The binder covers a patch of pseudoazurin, a bacterial copper protein that carries electrons. The patch is made mostly of loops, with a histidine, a methionine and a proline near its middle, a phenylalanine to one side, and charged residues around the rim. All structures and binding effects here are inferred by computation, not observed in experiments.

Target sequence: MIGRIALAATMMATAMGFAQAADHEIRMLNKGAGGFMVFEPAFIQAAVGDTVTFVPTDKSHDAGSITGMAPAGSMPFRGKINEKLTVKLDAEGLYGVKCTPHYGMGMVALIAAGKPVNLDEARAVKHPGKAQKAFEALLARAAAAQ

Starting binder, a helical miniprotein of 77 residues: DDLIERYRYLFFQIYDFYFLNDDEEEARAFFDNNPLAYEIDEMYAEYVDARRDEFASPEDAMMKFYPYLMRKLREAQ

Here is the predicted structure of the unmutated complex.
């Protein structure tokens, strides 16, 4: 009875799902590192199944989805003004976010859950005022992160 | 009166900073020097929140907010 042993009780590292999801915090600020009336951070690389929590650190901000800037199968969201809002990233791709009252001055964010599978569609959306240039920069960042 | 005119001036400066003027440092300085601009912005944010999906654009929303702001100021006097 030789040569068996090797019933290696290899420690099968089972990466169980309960260690996988993360929560990402985005602060809604009157003044931040990115300027005046900002989400901070304005860009997040996340995984599918993660959550993002928008924190109303300063008054007069909300967080809402943008039509055409979300992955297929995702649900639109819009918090009330001054609301702490948590969103689950159930679909893979790019999620564009605006602060509704400050959208025209470029208060926007971009969340990448996994790969940016809807990048071409996200680039086609037109934005008011300063949001256009702000999203061009965020989308370039998402493309480069691949 | 002087208060109404002050709020009118501030409203149009805010509009300019939100849609037309790219200088974020100037916008920050303006708000730092004019605390009433934050009050107007808070009223605007509440106005928009109460009327979700009623506006064609952010510019449309802010221009419709102007007569609402003026009415609220007169009611408070």

At the start, the binder's first helix meets the target's His102, Met105 and Lys130, and its second lies against Phe36. Its third runs from the target's Asn30 past Pro101 to Ile81, the next loop reaches Arg78, and the fourth helix touches Pro128. Each variant is built on the running best, initially this design.

## Variant 1: positions 22 and 41

Tyrosine in place of Asp22, with methionine in place of Asp41, is predicted to be highly unfavorable for binding. The variant cannot be placed reliably on the target. Binder Asp22 only grazes the target's Lys130, but Asp41 hydrogen-bonds to the target's His102. Methionine is poorly suited to that job, which may explain the result.

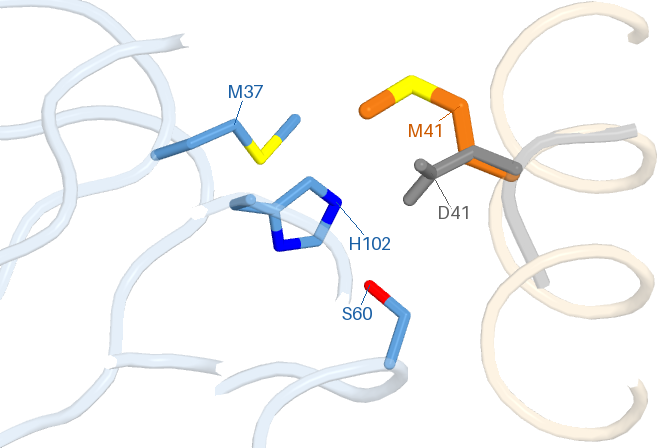
Methionine in place of Asp41 near the target's Met37, Ser60 and His102, with the old side chain gray, the new one orange and target residues blue. Dashes in these pictures mark polar contacts in a single prediction; the text follows the consensus of the predictions, so the two can differ.

## Variant 2: positions 22, 27 and 38

Relative to the running best, tryptophan in place of Asp22, tyrosine in place of Ala27 and glutamine in place of Tyr38 make the predicted interaction much weaker. Tyr27 still touches the target's Phe36, and Trp22 gains a backbone hydrogen bond to its Lys130. Gln38, however, loses the tyrosine's contact with the target's Asn30, and binder Phe17 and Tyr18 lose backbone hydrogen bonds.

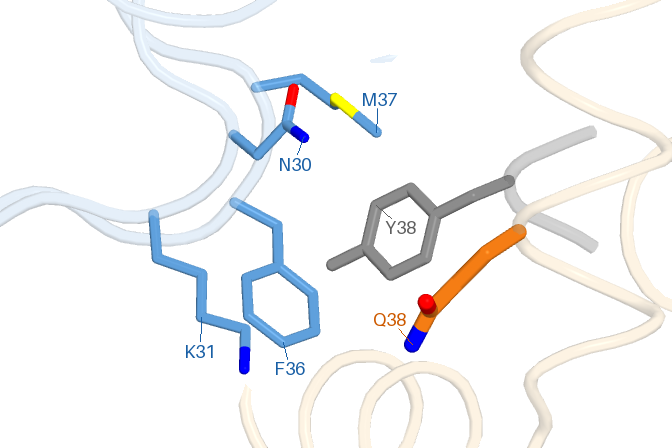
Glutamine in place of Tyr38, with the target's Asn30, Lys31, Phe36 and Met37.

## Variant 3: positions 24 and 42

With the running best as the baseline, glutamine in place of Glu24 and methionine in place of Glu42 raise predicted affinity. Both glutamates only skim the target. Gln24 now hydrogen-bonds to the backbone of the target's Phe36, and Met42 lies against its Lys59 and Ser60. Binder Asp41 also gains a hydrogen bond to that serine. Two loosely engaged positions seem to have found partners, and both edits are carried forward.

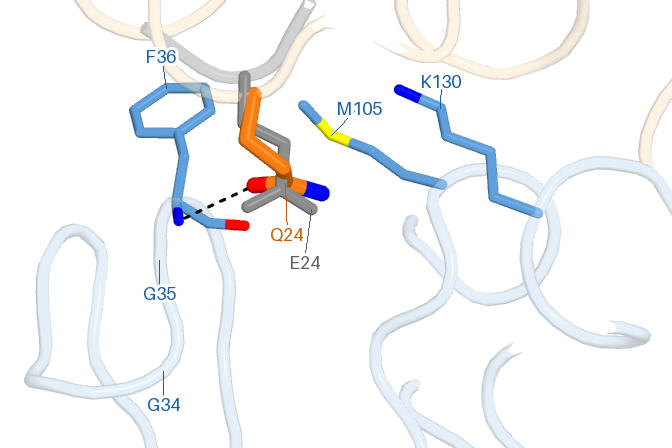
Glutamine in place of Glu24, beside the target's Gly34, Gly35 and Phe36.

## Variant 4: positions 18 and 38

The predicted effect of leucine in place of Tyr18 and histidine in place of Tyr38 is strongly unfavorable. Tyr18 rests against the target's His102 and Met105 and hydrogen-bonds to both, whereas leucine keeps only nonpolar contact with Met105. His38 loses the target's Phe36 and hardly reaches Asn30. Both replacements may simply be too short.

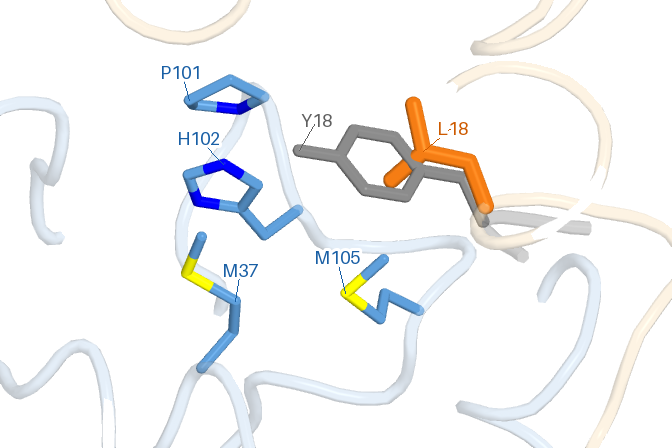
Leucine in place of Tyr18, with the target's Pro101, His102 and Met105.

## Variant 5: positions 38 and 49

Compared with the running best, phenylalanine in place of Tyr38 and serine in place of Asp49 greatly weaken the modelled interaction. Phe38 keeps the target's Asn30 but loses Phe36. Ser49 removes a negative charge near the target's Asp62, yet gives up contact with Lys80 and a hydrogen bond to the Ile81 backbone. Relieving the repulsion apparently does not make up for the losses.

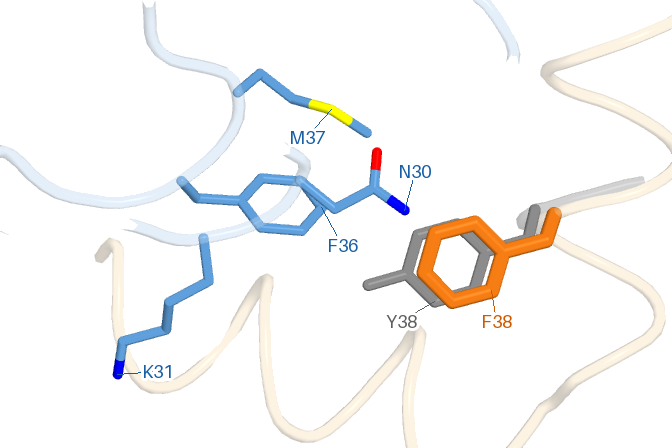
Phenylalanine in place of Tyr38, near the target's Asn30 and Phe36.

## Variant 6: positions 49 and 58

Against the running best, leucine in place of Asp49 and arginine in place of Pro58 sharply lower expected affinity. No dependable bound arrangement emerges. Leucine's side chain cannot make the aspartate's hydrogen bond to the target's Ile81, and a long, charged arginine may fit poorly where proline meets the target's Tyr103 and Pro128.

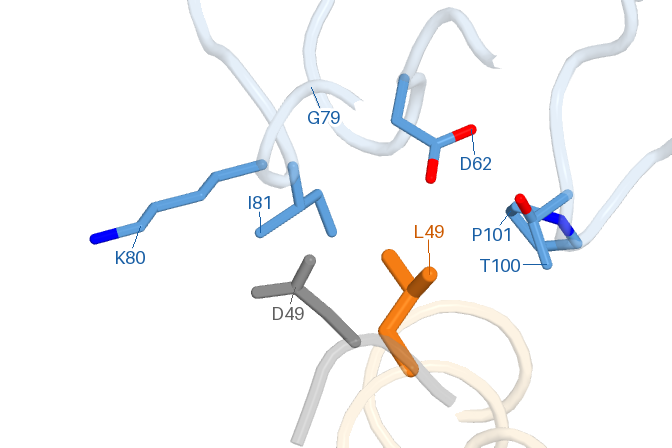
Leucine in place of Asp49, with the target's Asp62, Lys80 and Ile81.

## Variant 7: positions 24, 28 and 41

Aspartate in place of Gln24, methionine in place of Arg28 and asparagine in place of Asp41 are together predicted to favor binding. Asp24 keeps the hydrogen bond to the target's Phe36 backbone and nestles against Gly35 and Phe36. Met28 loses a hydrogen bond to Gly35 but still covers the target's Lys31 and Phe36, now without bringing positive charge to that lysine. Asn41 preserves the hydrogen bonds to the target's Ser60 and His102 with a neutral amide. The contributions cannot be separated, and all three edits join the running best.

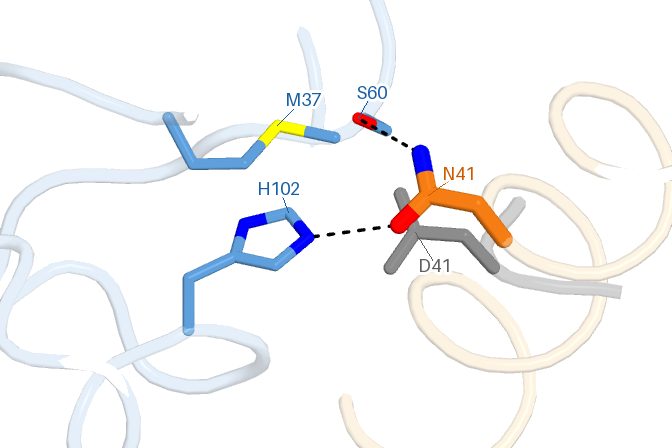
Asparagine in place of Asp41, beside the target's Ser60 and His102.

## Variant 8: positions 42 and 60

Relative to the running best, glutamate in place of Met42 and glutamate in place of Asp60 make the predicted interaction neither clearly stronger nor weaker. Glu42 keeps the target's Lys59 but loses its Ser60, while binder position 60 has no lasting contact either way. Methionine at 42 therefore looks dispensable in this setting, though the running best stays unchanged.

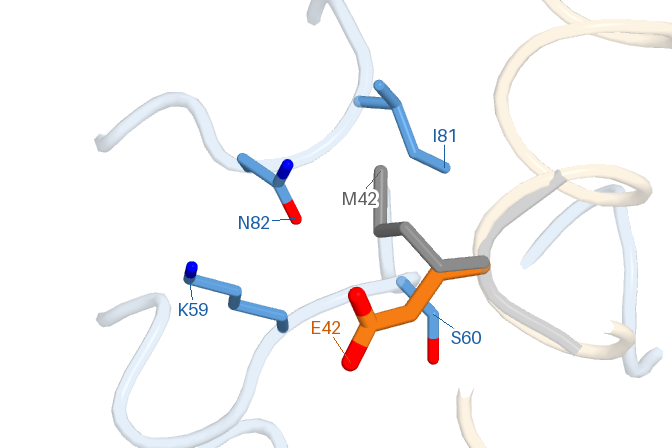
Glutamate in place of Met42, near the target's Lys59 and Ser60.

## Variant 9: positions 27 and 52

With the running best as the baseline, valine in place of Ala27 and leucine in place of Arg52 lower predicted affinity considerably. Leu52 still touches the target's Arg78 and removes a like charge, but loses a hydrogen bond to the Gly79 backbone. Val27 stays against the target's Phe36, while binder Asp24 loses its hold on that residue. The larger side chain at 27 may crowd this corner.

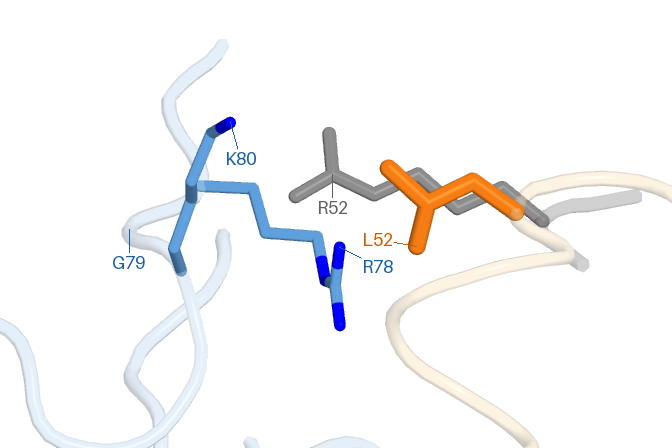
Leucine in place of Arg52, with the target's Arg78, Gly79 and Lys80.

## Variant 10: positions 38 and 52

Glutamate in place of Tyr38, paired with leucine in place of Arg52, is computed to be very unfavorable for binding. Leu52 again touches the target's Arg78 without bonding to Gly79. Glu38 hydrogen-bonds to the target's Asn30, but the ring's contact with Asn30 and Phe36 is gone. One polar link may be a poor trade for that broad surface.

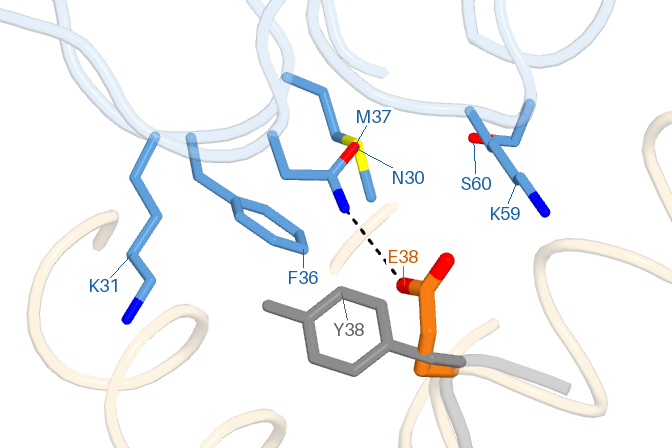
Glutamate in place of Tyr38, beside the target's Asn30, Lys31 and Phe36.

## Variant 11: positions 18, 42 and 45

Next to the running best, asparagine in place of Tyr18, asparagine in place of Met42 and glutamine in place of Ala45 give a far weaker predicted interaction. The binder's placement becomes uncertain, so any explanation is tentative. Asn18 lacks the ring that covers the target's His102 and Met105, and Asn42 shortens the side chain facing Lys59. Gln45 may not fit where alanine sits among the target's Ser60, Ile81 and Pro101.

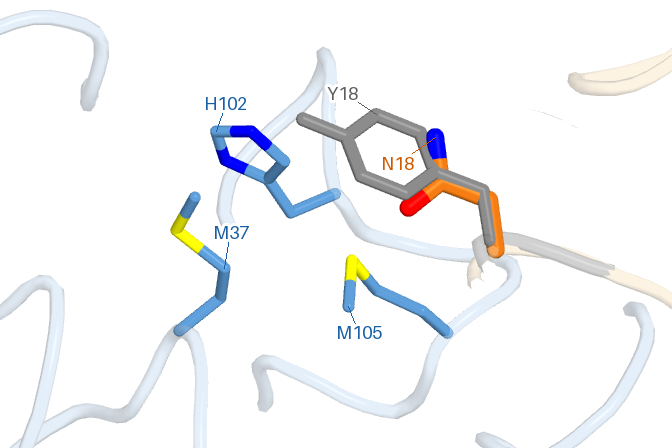
Asparagine in place of Tyr18, overlaid on the earlier design's pose, with the target's Met37, His102 and Met105.

## Variant 12: positions 32 and 58

Taking the running best as the baseline, tyrosine in place of Asp32 and serine in place of Pro58 cut expected affinity steeply. The salt bridge to the target's Lys31 disappears, and Tyr32 finds no stable partner. Ser58 keeps the target's Pro128 and hydrogen-bonds to the His127 backbone, but leaves Gly104. Binder Asp24 also loses its hydrogen bond, suggesting a wider disturbance.

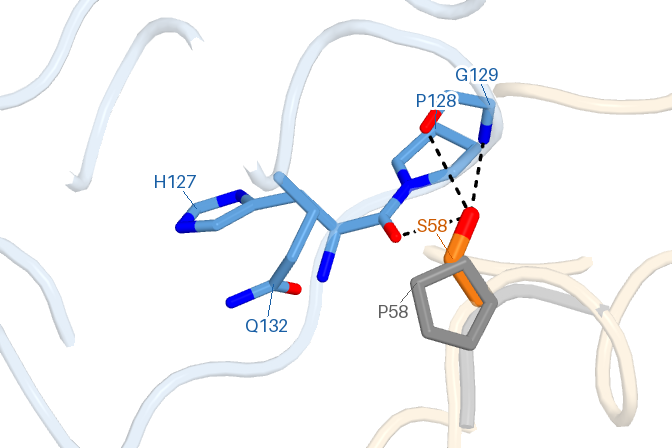
Serine in place of Pro58, with the old binder overlaid on the new pose, near the target's His127 and Pro128.

## Variant 13: positions 2, 18 and 41

The computed effect of serine in place of Asp2, methionine in place of Tyr18 and serine in place of Asn41 is highly unfavorable. Position 2 stays clear of the target. Met18 holds the target's Met105 but not His102, and Ser41 loses the hydrogen bonds to Ser60 and His102. New salt bridges to the target's Lys130 and Lys133 apparently cannot compensate for releasing the histidine.

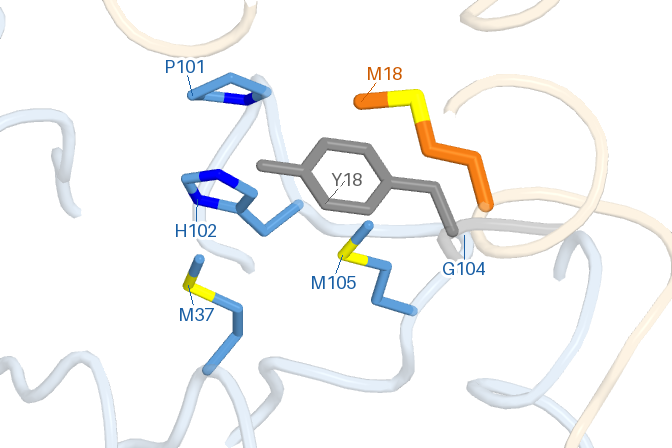
Methionine in place of Tyr18, with the target's Met37, His102 and Met105.

## Variant 14: positions 17, 18 and 41

Relative to the running best, isoleucine in place of Phe17, arginine in place of Tyr18 and serine in place of Asn41 make the modelled interaction much weaker. No trustworthy complex results. Phe17 bonds to the target's Lys130 through its backbone, so the likelier cause is replacing both residues that hydrogen-bond to the target's His102.

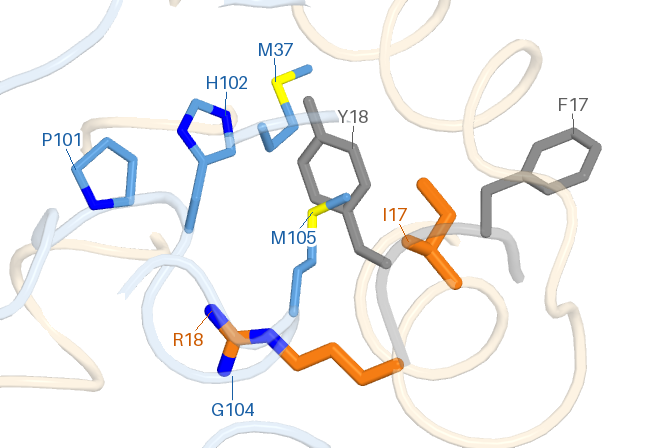
Arginine in place of Tyr18 and isoleucine in place of Phe17, near the target's His102, Gly104 and Met105.

## Variant 15: positions 24, 31 and 52

Against the running best, glutamate in place of Asp24, threonine in place of Phe31 and serine in place of Arg52 greatly reduce predicted affinity. The binder adopts a different pose. Glu24 and Thr31 leave the target's Phe36, the former brushing Lys130 and the latter meeting Met105. Ser52 moves from the target's Arg78 to the fringe of Val125 and Lys126. The original residues may together help orient the binder.

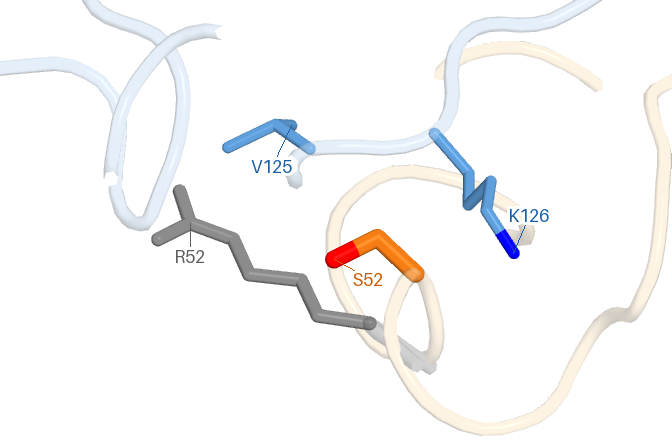
Serine in place of Arg52, with the old binder overlaid on the new pose, beside the target's Val125 and Lys126.

## Variant 16: positions 18, 31 and 52

Phenylalanine in place of Tyr18, leucine in place of Phe31 and methionine in place of Arg52 are predicted to be strongly unfavorable together. Leu31 keeps the target's Phe36, and Met52 keeps Arg78 but not the Gly79 hydrogen bond. Phe18 lies against the target's Met37 and Met105 and loses His102. That hints at a role for the tyrosine's hydroxyl, although the other edits may contribute.

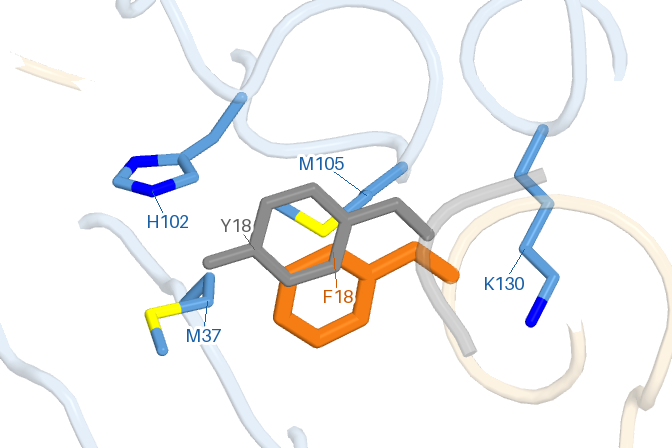
Phenylalanine in place of Tyr18, with the target's Met37, His102 and Met105.

## Variant 17: positions 17 and 41

Compared with the running best, methionine in place of Phe17 and leucine in place of Asn41 leave the predicted interaction far weaker. Met17 loses the backbone hydrogen bond to the target's Lys130. Leu41 trades hydrogen bonds to the target's Ser60 and His102 for contact with Met37 and Met105, and binder Tyr18 lets go of His102 too. Although similar to asparagine in size, leucine probably leaves the histidine without a polar partner.

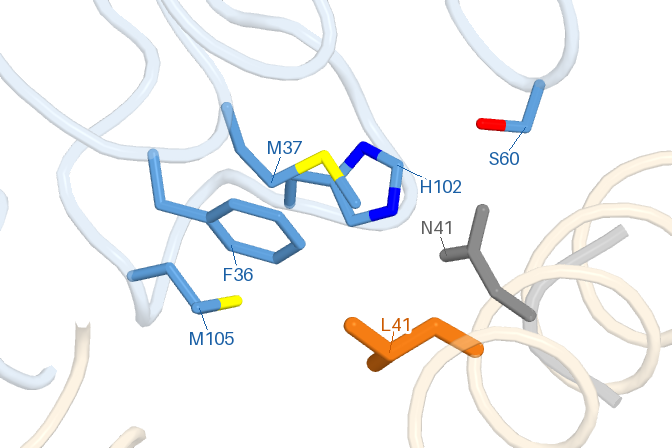
Leucine in place of Asn41, among the target's Met37, Ser60, His102 and Met105.

## Variant 18: positions 49 and 52

With the running best as the baseline, tryptophan in place of Asp49 and valine in place of Arg52 raise predicted affinity. Asp49 touches the target's Ile81 and sits close to its negatively charged Asp62. Trp49 instead hydrogen-bonds to Asp62, spreads along the target's loop from Arg78 to Ile81, and forms further hydrogen bonds with Arg78 and Gly79. Val52 stays against Arg78 without arginine's like charge.

Other variants that remove either charge fare poorly, so the tryptophan's broad fit is the likelier explanation, though it is never tested alone. Both edits are kept.

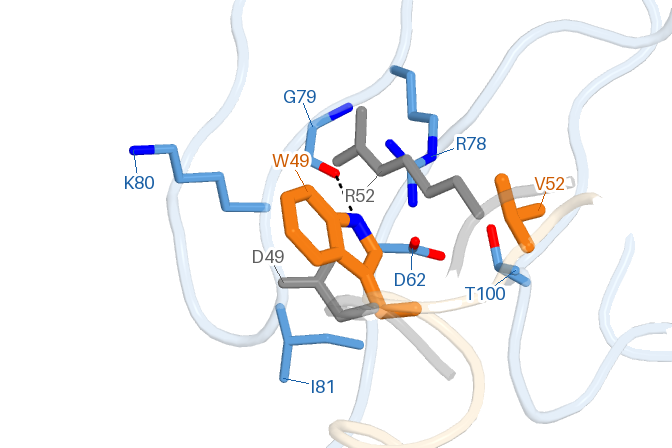
Tryptophan in place of Asp49 and valine in place of Arg52, with the target's Asp62, Arg78, Gly79, Lys80 and Ile81.

## What the target wants

Variant 18 is the best design overall. It differs from the start by Asp24, Met28, Asn41, Met42, Trp49 and Val52, has a confidently modelled interface, and is predicted to bind far better.

Final binder: DDLIERYRYLFFQIYDFYFLNDDDEEAMAFFDNNPLAYEINMMYAEYVWARVDEFASPEDAMMKFYPYLMRKLREAQ

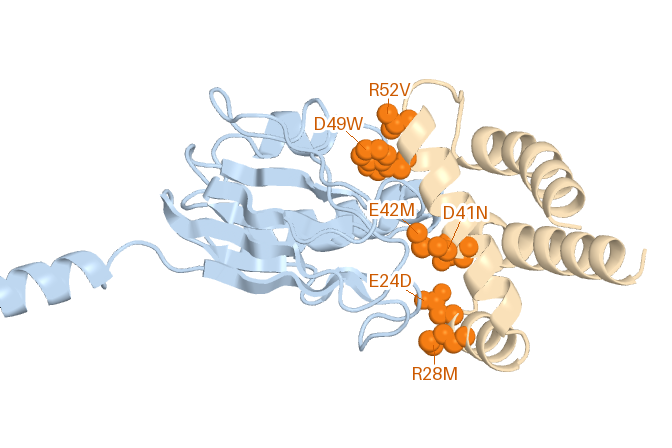
The whole final complex, with the target pale blue, the binder pale orange and side chains that differ from the start as orange spheres.

Every variant combines edits, so preferences at single positions remain inferences. At the center, the predictions favor binder Tyr18 over the target's His102 and Met105, with a compact polar residue such as Asn41 bridging Ser60 and His102. Around the target's Phe36, they favor binder Asp24 for a backbone hydrogen bond, a small Ala27, and nonpolar Met28 and Phe31. They also favor keeping binder Tyr38 against the target's Asn30 and Asp32 paired with its Lys31.

At the other end, the predictions favor a large ring that can donate a hydrogen bond, Trp49, between the target's Asp62 and the Arg78 loop, accompanied by an uncharged Val52. Binder Phe17, Ala45 and Pro58 are best left alone on this evidence, while position 42 accepts methionine or glutamate.

The predictions argue against replacing either tyrosine, putting a nonpolar or very short side chain at 41, or adding bulk at 27 and 45. They also discourage removing a repulsive charge without replacing the contacts that residue makes.